Mutating a Minibinder Against a CwlJ-like Cell Wall Hydrolase

The target is a spore germination cell wall hydrolase CwlJ-like protein from Betaproteobacteria; the chain used here may be one domain of it. Enzymes of this family help break down the peptidoglycan cortex when a bacterial spore germinates.

Target sequence: MPPTKQADVLARTIWGEAGGEAEPEAAMRAVACVVLNRVKRQTYWGKTIAEVCRKPYQFSCWNSGSTRLPAMRAADARTPNFTLACQIAQLAVQDQLPDSTQAATHFYAPKLVAPPRWAQGRASCARIGGHLFFNNIP

The binder is a 74-residue minibinder built from three helices.

Starting design: SPRREIARMTEDLARKLEEAARKERPEEAYRIFVAGHRGLVRFYRRQGRRVSPELRREADRAFNALQARYLPNQ

Computed backbone of the complex, before any changes:
Amino acid sequence: MPPTKQADVLARTIWGEAGGEAEPEAAMRAVACVVLNRVKRQTYWGKTIAEVCRKPYQFSCWNSGSTRLPAMRAADARTPNFTLACQIAQLAVQDQLPDSTQAATHFYAPKLVAPPRWAQGRASCARIGGHLFFNNIP
Amino acid sequence: SPRREIARMTEDLARKLEEAARKERPEEAYRIFVAGHRGLVRFYRRQGRRVSPELRREADRAFNALQARYLPNQ
Repeated sequence: MPPTKQADVLARTIWGEAGGEAEPEAAMRAVACVVLNRVKRQTYWGKTIAEVCRKPYQFSCWNSGSTRLPAMRAADARTPNFTLACQIAQLAVQDQLPDSTQAATHFYAPKLVAPPRWAQGRASCARIGGHLFFNNIP
Repeated sequence: SPRREIARMTEDLARKLEEAARKERPEEAYRIFVAGHRGLVRFYRRQGRRVSPELRREADRAFNALQARYLPNQ
């Protein structure tokens, strides 16, 4: 069966953000949790899973000119970790994905970027894969 | 020059984003970034070929860095 639009967009988002990590399952699950937590907030981030994932400037993998975007669009069952991303996304859209992030709405990869301004002076609530997660950002 | 004008736009955007961050106003920071990026796109349209592909990539990288520093993503 083809995935729903919500599940497909989420799978490509978590794959684009975390599918290449050494422990991709935990990392992709955590990113999916952030998307779900943002949906729960019903704020300017978007009101549905697909809207949150595609909100301009919220997930850099979707940015115009992103080096990940062509691979994200082409990903299918033969793409490493994409079937896993799809399985995680399906659990998320069915409300069957336990929150591993303590309600986090923000994350960054400290080995890739300097601490964002919004993270400075704040304790992360989880470290999963290559990301620090935050549930205390206004 | 196009390069100088892009540098000025980038510096102005950074200043506004820092002010919104200092005030802990993340939705305002988001609106500021969106407005700044729209301004860059209009500049590309007005300048046409006077902005080389290389300069566009440099400017896009600079704006992506501001996005990463001030907006919620990895």

The site on the target combines a loop, running from Tyr44 through Lys55, Pro56, Tyr57 and Gln58 to Asn63, with a strand around His106 and Phe107 and a second patch around Arg117, Trp118 and Arg122. It therefore offers aromatic rings, exposed backbone and several positive charges. In the starting design, helix 2 of the binder lies against the Tyr57 loop, helix 1 faces target Arg117, and the end of helix 3 and the tail after it run between the two. Both the structures and the verdicts on binding below are computed, not measured in a laboratory. Each mutant is built on the current lead and compared with it.

1. The first mutant carries Glu27 to Arg and Asn64 to Arg. Glu27, on helix 2, touches target Tyr44; Asn64, on helix 3, has no steady contact with the target. The pair is likely a wash in predicted binding, and the starting design remains the current lead. Arg27 still touches target Tyr44, and Arg64 reaches nothing steadily. Target Tyr44 is uncharged, which may be why reversing the charge opposite it matters little.

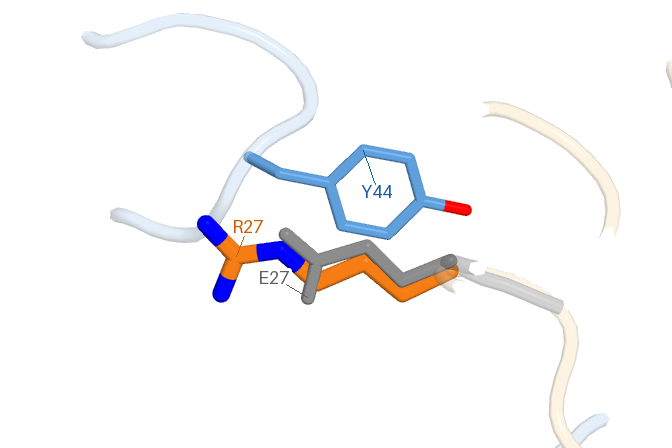
Glu27 to Arg beside target Tyr44, with the old side chain in gray, the new one in orange and the target residue in blue. Dashes in these pictures mark polar contacts in a single prediction; the text follows the consensus of the predictions, so the two can differ.

2. His37 to Trp and Leu71 to Ile come next. His37, on helix 2, hydrogen-bonds to target Tyr57 and packs against it; Leu71, near the end of helix 3, makes a backbone hydrogen bond to target Trp118. Together: a worse binder, by prediction. The current lead is unchanged. Trp37 keeps the packing but not the hydrogen bond, and Ile71 makes only light contact with target Tyr57, Gln58 and Trp118. Binder Tyr30 also loses its contact with target Tyr57, while Gln74 gains a hydrogen bond to target Ser60. The lost hydrogen bonds probably contribute, but the two mutations cannot be separated.

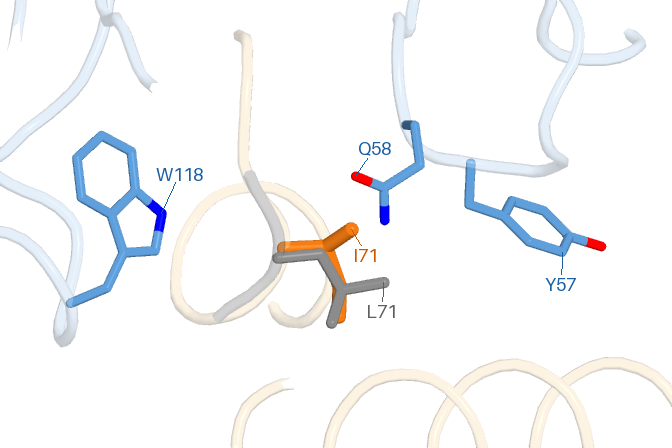
Leu71 to Ile, shown with target Tyr57, Gln58 and Trp118.

3. Let's talk about His37 to Asp. The starting His37 both hydrogen-bonds to target Tyr57 and packs on it. The mutation is predicted to hurt binding to the target, so the current lead stays. Yet Asp37 keeps both interactions, and the backbone of binder Gln74 even gains a hydrogen bond with that of target Phe107. The contacts do not explain this result.

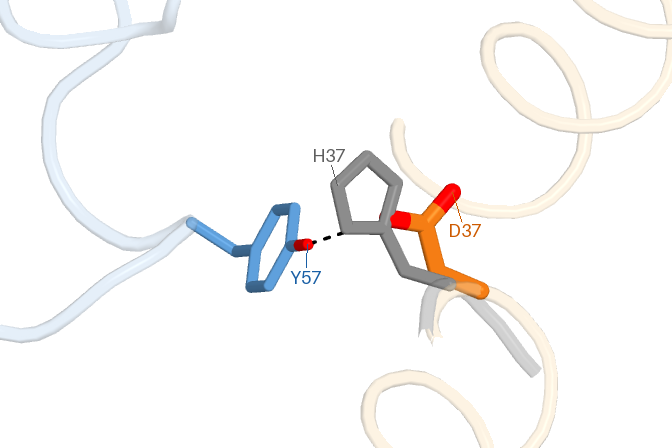
His37 to Asp, shown with target Tyr57.

4. This mutant combines Arg69 to Gln with Pro72 to Met. Arg69, on helix 3, pairs backbone to backbone with target Arg117; Pro72, in the tail, touches target Gln58 and His106. Predicted target binding is enhanced, and the double mutant becomes the current lead. Gln69 keeps the backbone pairing and adds side-chain contact with target Arg117. Met72 reaches target Tyr57, Gln58 and Ser60, and its backbone bonds to target Trp118. Next to it, the Leu71 backbone switches its hydrogen bond from target Trp118 to Gln58, and the Asn73 backbone now pairs with target Gln58 and Ser60. In exchange, His37 loses its packing on target Tyr57 and Gln67 its hydrogen bond to that residue's backbone. Removing a positive charge beside target Arg117 may help, though the gain cannot be divided between the two mutations.

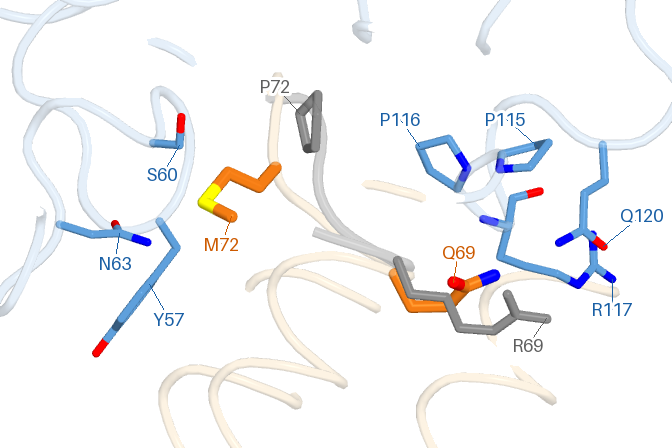
Arg69 to Gln and Pro72 to Met, shown with target Tyr57, Ser60, Asn63, Pro115, Pro116, Arg117 and Gln120.

5. His37 to Met is paired with Gln67 to Phe. In the current lead, His37 hydrogen-bonds to target Tyr57, and Gln67, on helix 3, packs on the same residue. The change seems to hurt, and badly: predicted binding falls far below that of the current lead, which is kept. The model finds no placement of this mutant that it trusts, so there are no new contacts to read. Met cannot replace the histidine's hydrogen bond and Phe is much bulkier than Gln; either could be at fault.

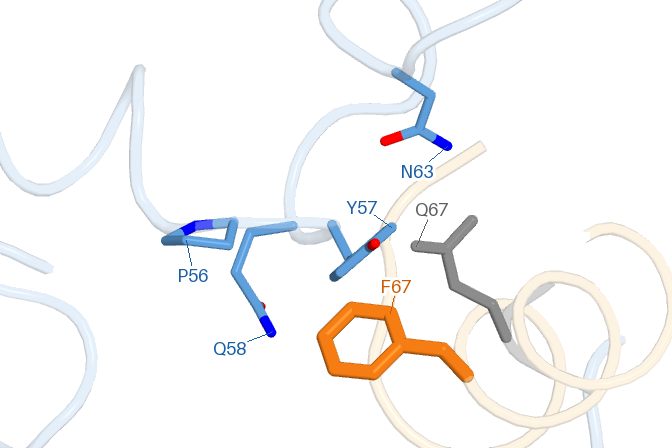
Gln67 to Phe, shown with target Pro56, Tyr57, Gln58 and Asn63.

6. Glu18 to Ile and Leu71 to Met are made together. Glu18, on helix 1, packs on target Arg117 and forms a salt bridge with it; Leu71 packs on target Tyr57 and makes a backbone hydrogen bond to target Gln58. The pair is likely a setback for predicted binding, and the current lead stands. Ile18 holds no steady contact, binder Ala21 loses its own contact with target Arg117, and Met71 only grazes target Tyr57, Gln58 and Trp118. His37 regains packing on target Tyr57. An uncharged Ile cannot form the salt bridge, a probable part of the loss, though Met71 may share in it.

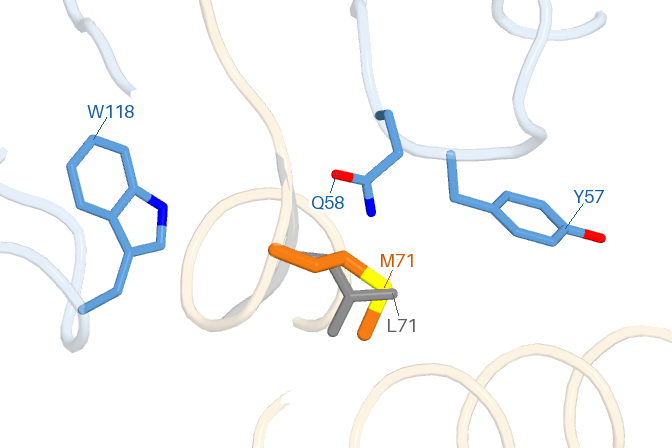
Leu71 to Met, shown with target Tyr57, Gln58 and Trp118.

7. Ala21 to Asp: no change in predicted binding. Ala21, on helix 1, packs on target Arg117. The current lead is retained. Asp21 makes no steady contact, despite a charge opposite to that of target Arg117, and Glu18 loses its packing there. Meanwhile Gln69 gains a side-chain hydrogen bond to the backbone of target Arg117 and a backbone pairing with target Trp118. These gains and losses may roughly cancel.

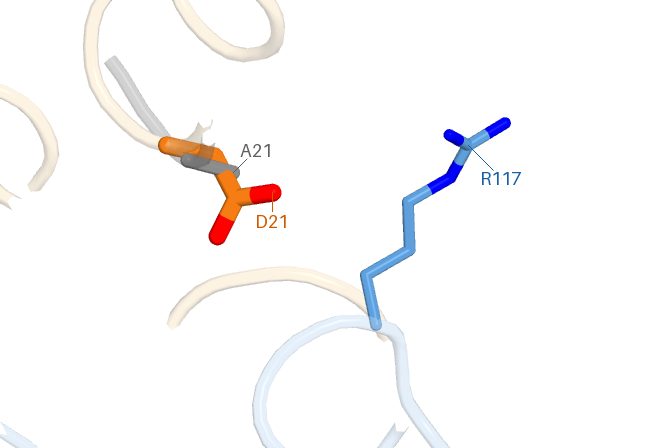
Ala21 to Asp, shown with target Arg117.

8. Let's talk about Gln67 to Ala. In the current lead, Gln67 packs on target Tyr57 without hydrogen-bonding to it. The mutation is predicted to help binding to the target, and it joins the current lead. Ala67 still packs on target Tyr57, and the backbone of Asn73 gains a hydrogen bond to target Ser60. A small nonpolar side chain probably suits the tyrosine ring better than a polar one with no hydrogen-bonding partner.

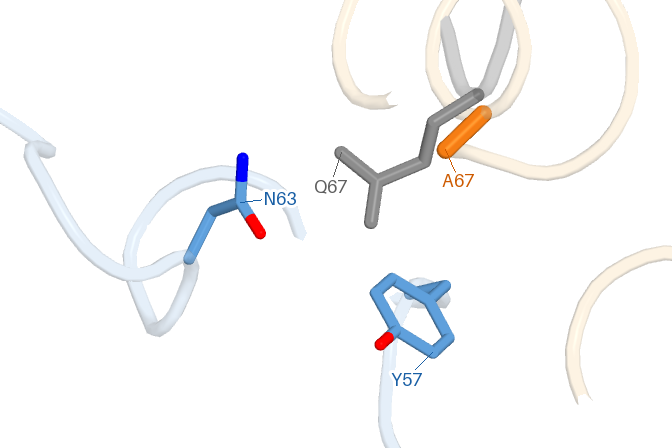
Gln67 to Ala, shown with target Tyr57 and Asn63.

9. This mutant carries Pro26 to Gly and Gln69 to Phe. Pro26, at the start of helix 2, packs on target Pro138; Gln69 pairs through its backbone with target Arg117. Predicted target binding is enhanced, and both mutations enter the current lead. Phe69 keeps the backbone pairing and packs on target Pro116 and Arg117, while Gly26 touches target Tyr44 and Pro138 only lightly and Leu71 loses its packing on target Tyr57. The new contacts suggest that an aromatic ring suits this nonpolar and cationic patch, but Gly26 is not tested separately.

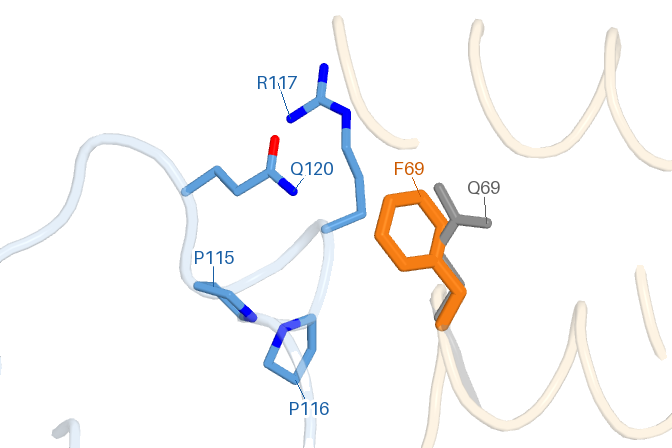
Gln69 to Phe, shown with target Pro115, Pro116, Arg117 and Gln120.

10. Arg22 to Gln alters a helix 1 residue that makes only slight contact with target Arg117. The change seems to do nothing to predicted binding, and the current lead is kept. Gln22 makes the same slight contact. Removing a like charge might be expected to help, but the contact is probably too weak for it to matter.

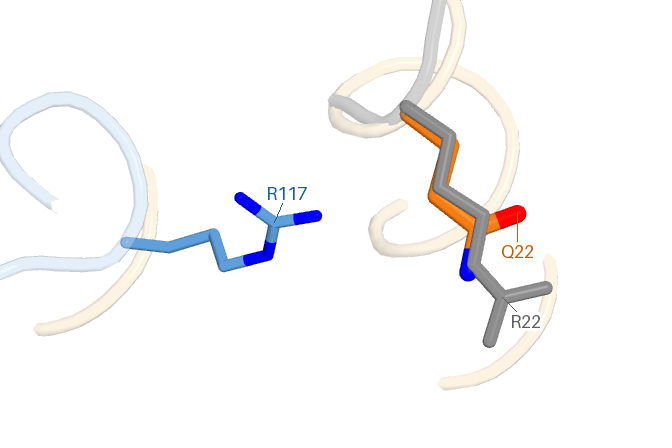
Arg22 to Gln, shown with target Arg117.

11. Leu71 to Asn is tested alone. Leu71 now makes light contact with target Tyr57, Gln58 and Trp118. The mutation is likely a setback in predicted binding, and the current lead stays. Asn71 makes a backbone hydrogen bond to target Gln58, but the light side-chain contacts are gone. A polar side chain is probably a poorer neighbor for these aromatic residues.

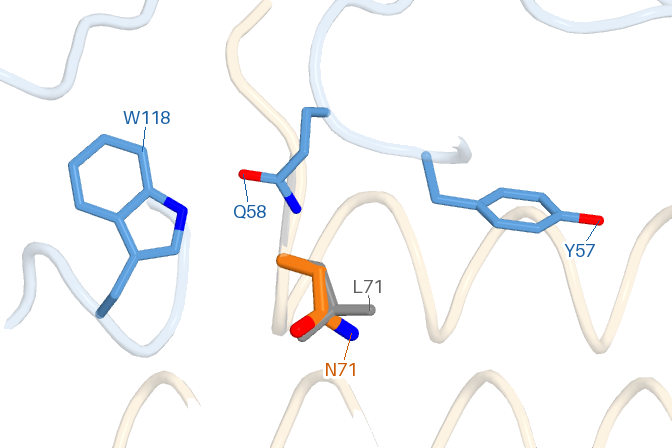
Leu71 to Asn, shown with target Tyr57, Gln58 and Trp118.

12. Ala21 to Leu and Tyr30 to Phe: a much worse binder, by prediction. Ala21 packs on target Arg117. Tyr30, on helix 2, packs on target Tyr44, Lys55, Pro56, Tyr57 and Gln58, and its side chain hydrogen-bonds to the backbone of Pro56. The current lead is unchanged. Again the model reaches no trustworthy placement. Phe lacks the hydroxyl group that Tyr uses for hydrogen bonding, a likely cost, but the bulkier Leu21 could also be responsible.

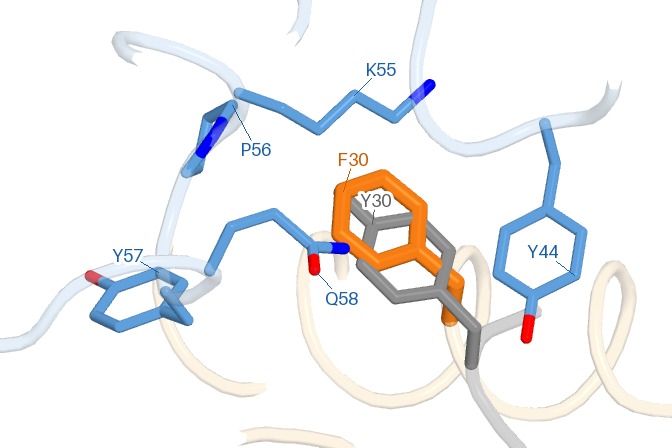
Tyr30 to Phe, shown with target Tyr44, Lys55, Pro56, Tyr57 and Gln58.

13. Let's talk about Asn73 to Gly. In the current lead, the Asn73 backbone bonds with target Gln58 and Ser60, while its side chain hydrogen-bonds to the backbones of target Gln58 and Phe107 and packs on Phe59 and Phe107. The mutation is predicted to hurt binding to the target severely, and the current lead remains. Gly73 only brushes target Phe107 and Trp118. Tyr30 loses its contact with target Tyr57, and Met72 trades target Tyr57 and Ser60 for Gln58. Glycine has no side chain to make those hydrogen bonds, which probably accounts for much of the loss.

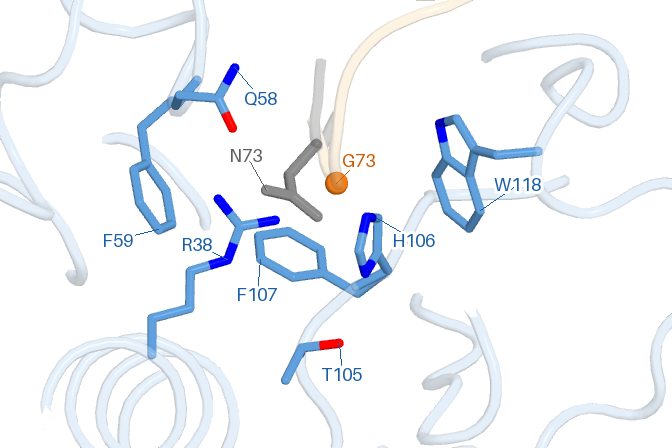
Asn73 to Gly, shown with target Arg38, Gln58, Phe59, Thr105, His106, Phe107 and Trp118.

14. Ala21 to Val is combined with Tyr30 to Asn. Ala21 packs on target Arg117, and Tyr30 holds its broad set of contacts from target Tyr44 to Gln58. Predicted target binding is diminished, and the current lead stays. Val21 packs on target Arg117 and Trp118, but Asn30 keeps only target Tyr44 and a hydrogen bond to Gln58. The smaller Asn has no ring to cover the loop, a likely reason, although the mutations are not separated.

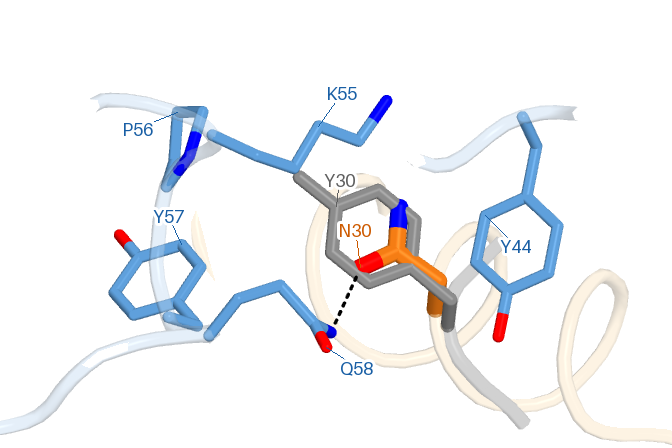
Tyr30 to Asn, shown with target Tyr44, Lys55, Pro56, Tyr57 and Gln58.

15. Tyr30 to Arg replaces the same residue on its own. Tyr30 still packs along target Tyr44 to Gln58 and bonds to the backbone of Pro56. The change seems to hurt predicted binding, and the current lead is kept. Arg30 touches only target Lys55, although Leu71 regains packing on target Tyr57. Two positive charges side by side probably repel each other.

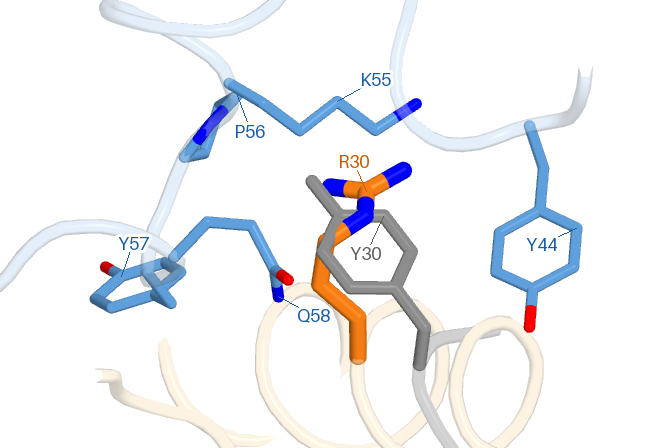
Tyr30 to Arg, shown with target Tyr44, Lys55, Pro56, Tyr57 and Gln58.

16. Glu24 to Asp shortens an acidic side chain in the loop before helix 2. Glu24 forms a salt bridge with target Arg122 and packs on target Pro138. The mutation is likely a wash in predicted binding, and the current lead stands. Asp24 keeps both interactions, consistent with the negative charge mattering more than the length.

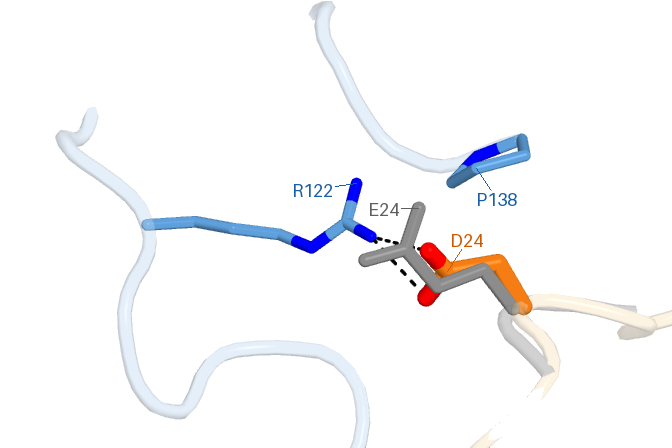
Glu24 to Asp, shown with target Arg122 and Pro138.

The overall best is the mutant from paragraph 9, which differs from the starting design by Pro26 to Gly, Gln67 to Ala, Arg69 to Phe and Pro72 to Met. It is predicted to bind far better than the start, through an interface modelled with confidence.

Final design: SPRREIARMTEDLARKLEEAARKERGEEAYRIFVAGHRGLVRFYRRQGRRVSPELRREADRAFNALAAFYLMNQ

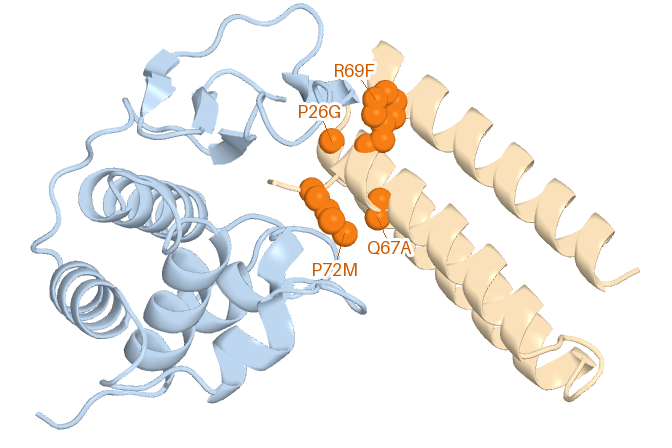
The whole final complex, with the target in pale blue, the binder in pale orange and the side chains that differ from the start as orange spheres.

What does this target want from a binder? The predictions favor a tyrosine at binder position 30, where the ring covers the target's Tyr44 to Gln58 loop and the hydroxyl group can hydrogen-bond. Arg is worse there on its own, and Phe and Asn are worse in company. They also favor Asn at position 73, whose side chain and backbone both engage the target. Position 37 favors His: Asp alone loses ground for no visible reason, and Trp and Met fail within pairs. Position 71 favors Leu; Asn alone is worse, as are the pairs containing Ile or Met.

Against target Tyr57, position 67 favors a small nonpolar residue, and bulk there is suspect. Beside target Pro116 and Arg117, position 69 appears to favor an aromatic residue, and position 72 a flexible nonpolar one, though each arrives with a partner mutation. An acid at position 24 answers target Arg122, and Glu18 probably does the same for target Arg117. Positions 21 and 22 tolerate the single changes tried.

The main things to avoid are a positive charge against target Lys55, the loss of the side chain at position 73, and polar groups placed against the target's aromatic residues without a hydrogen-bonding partner.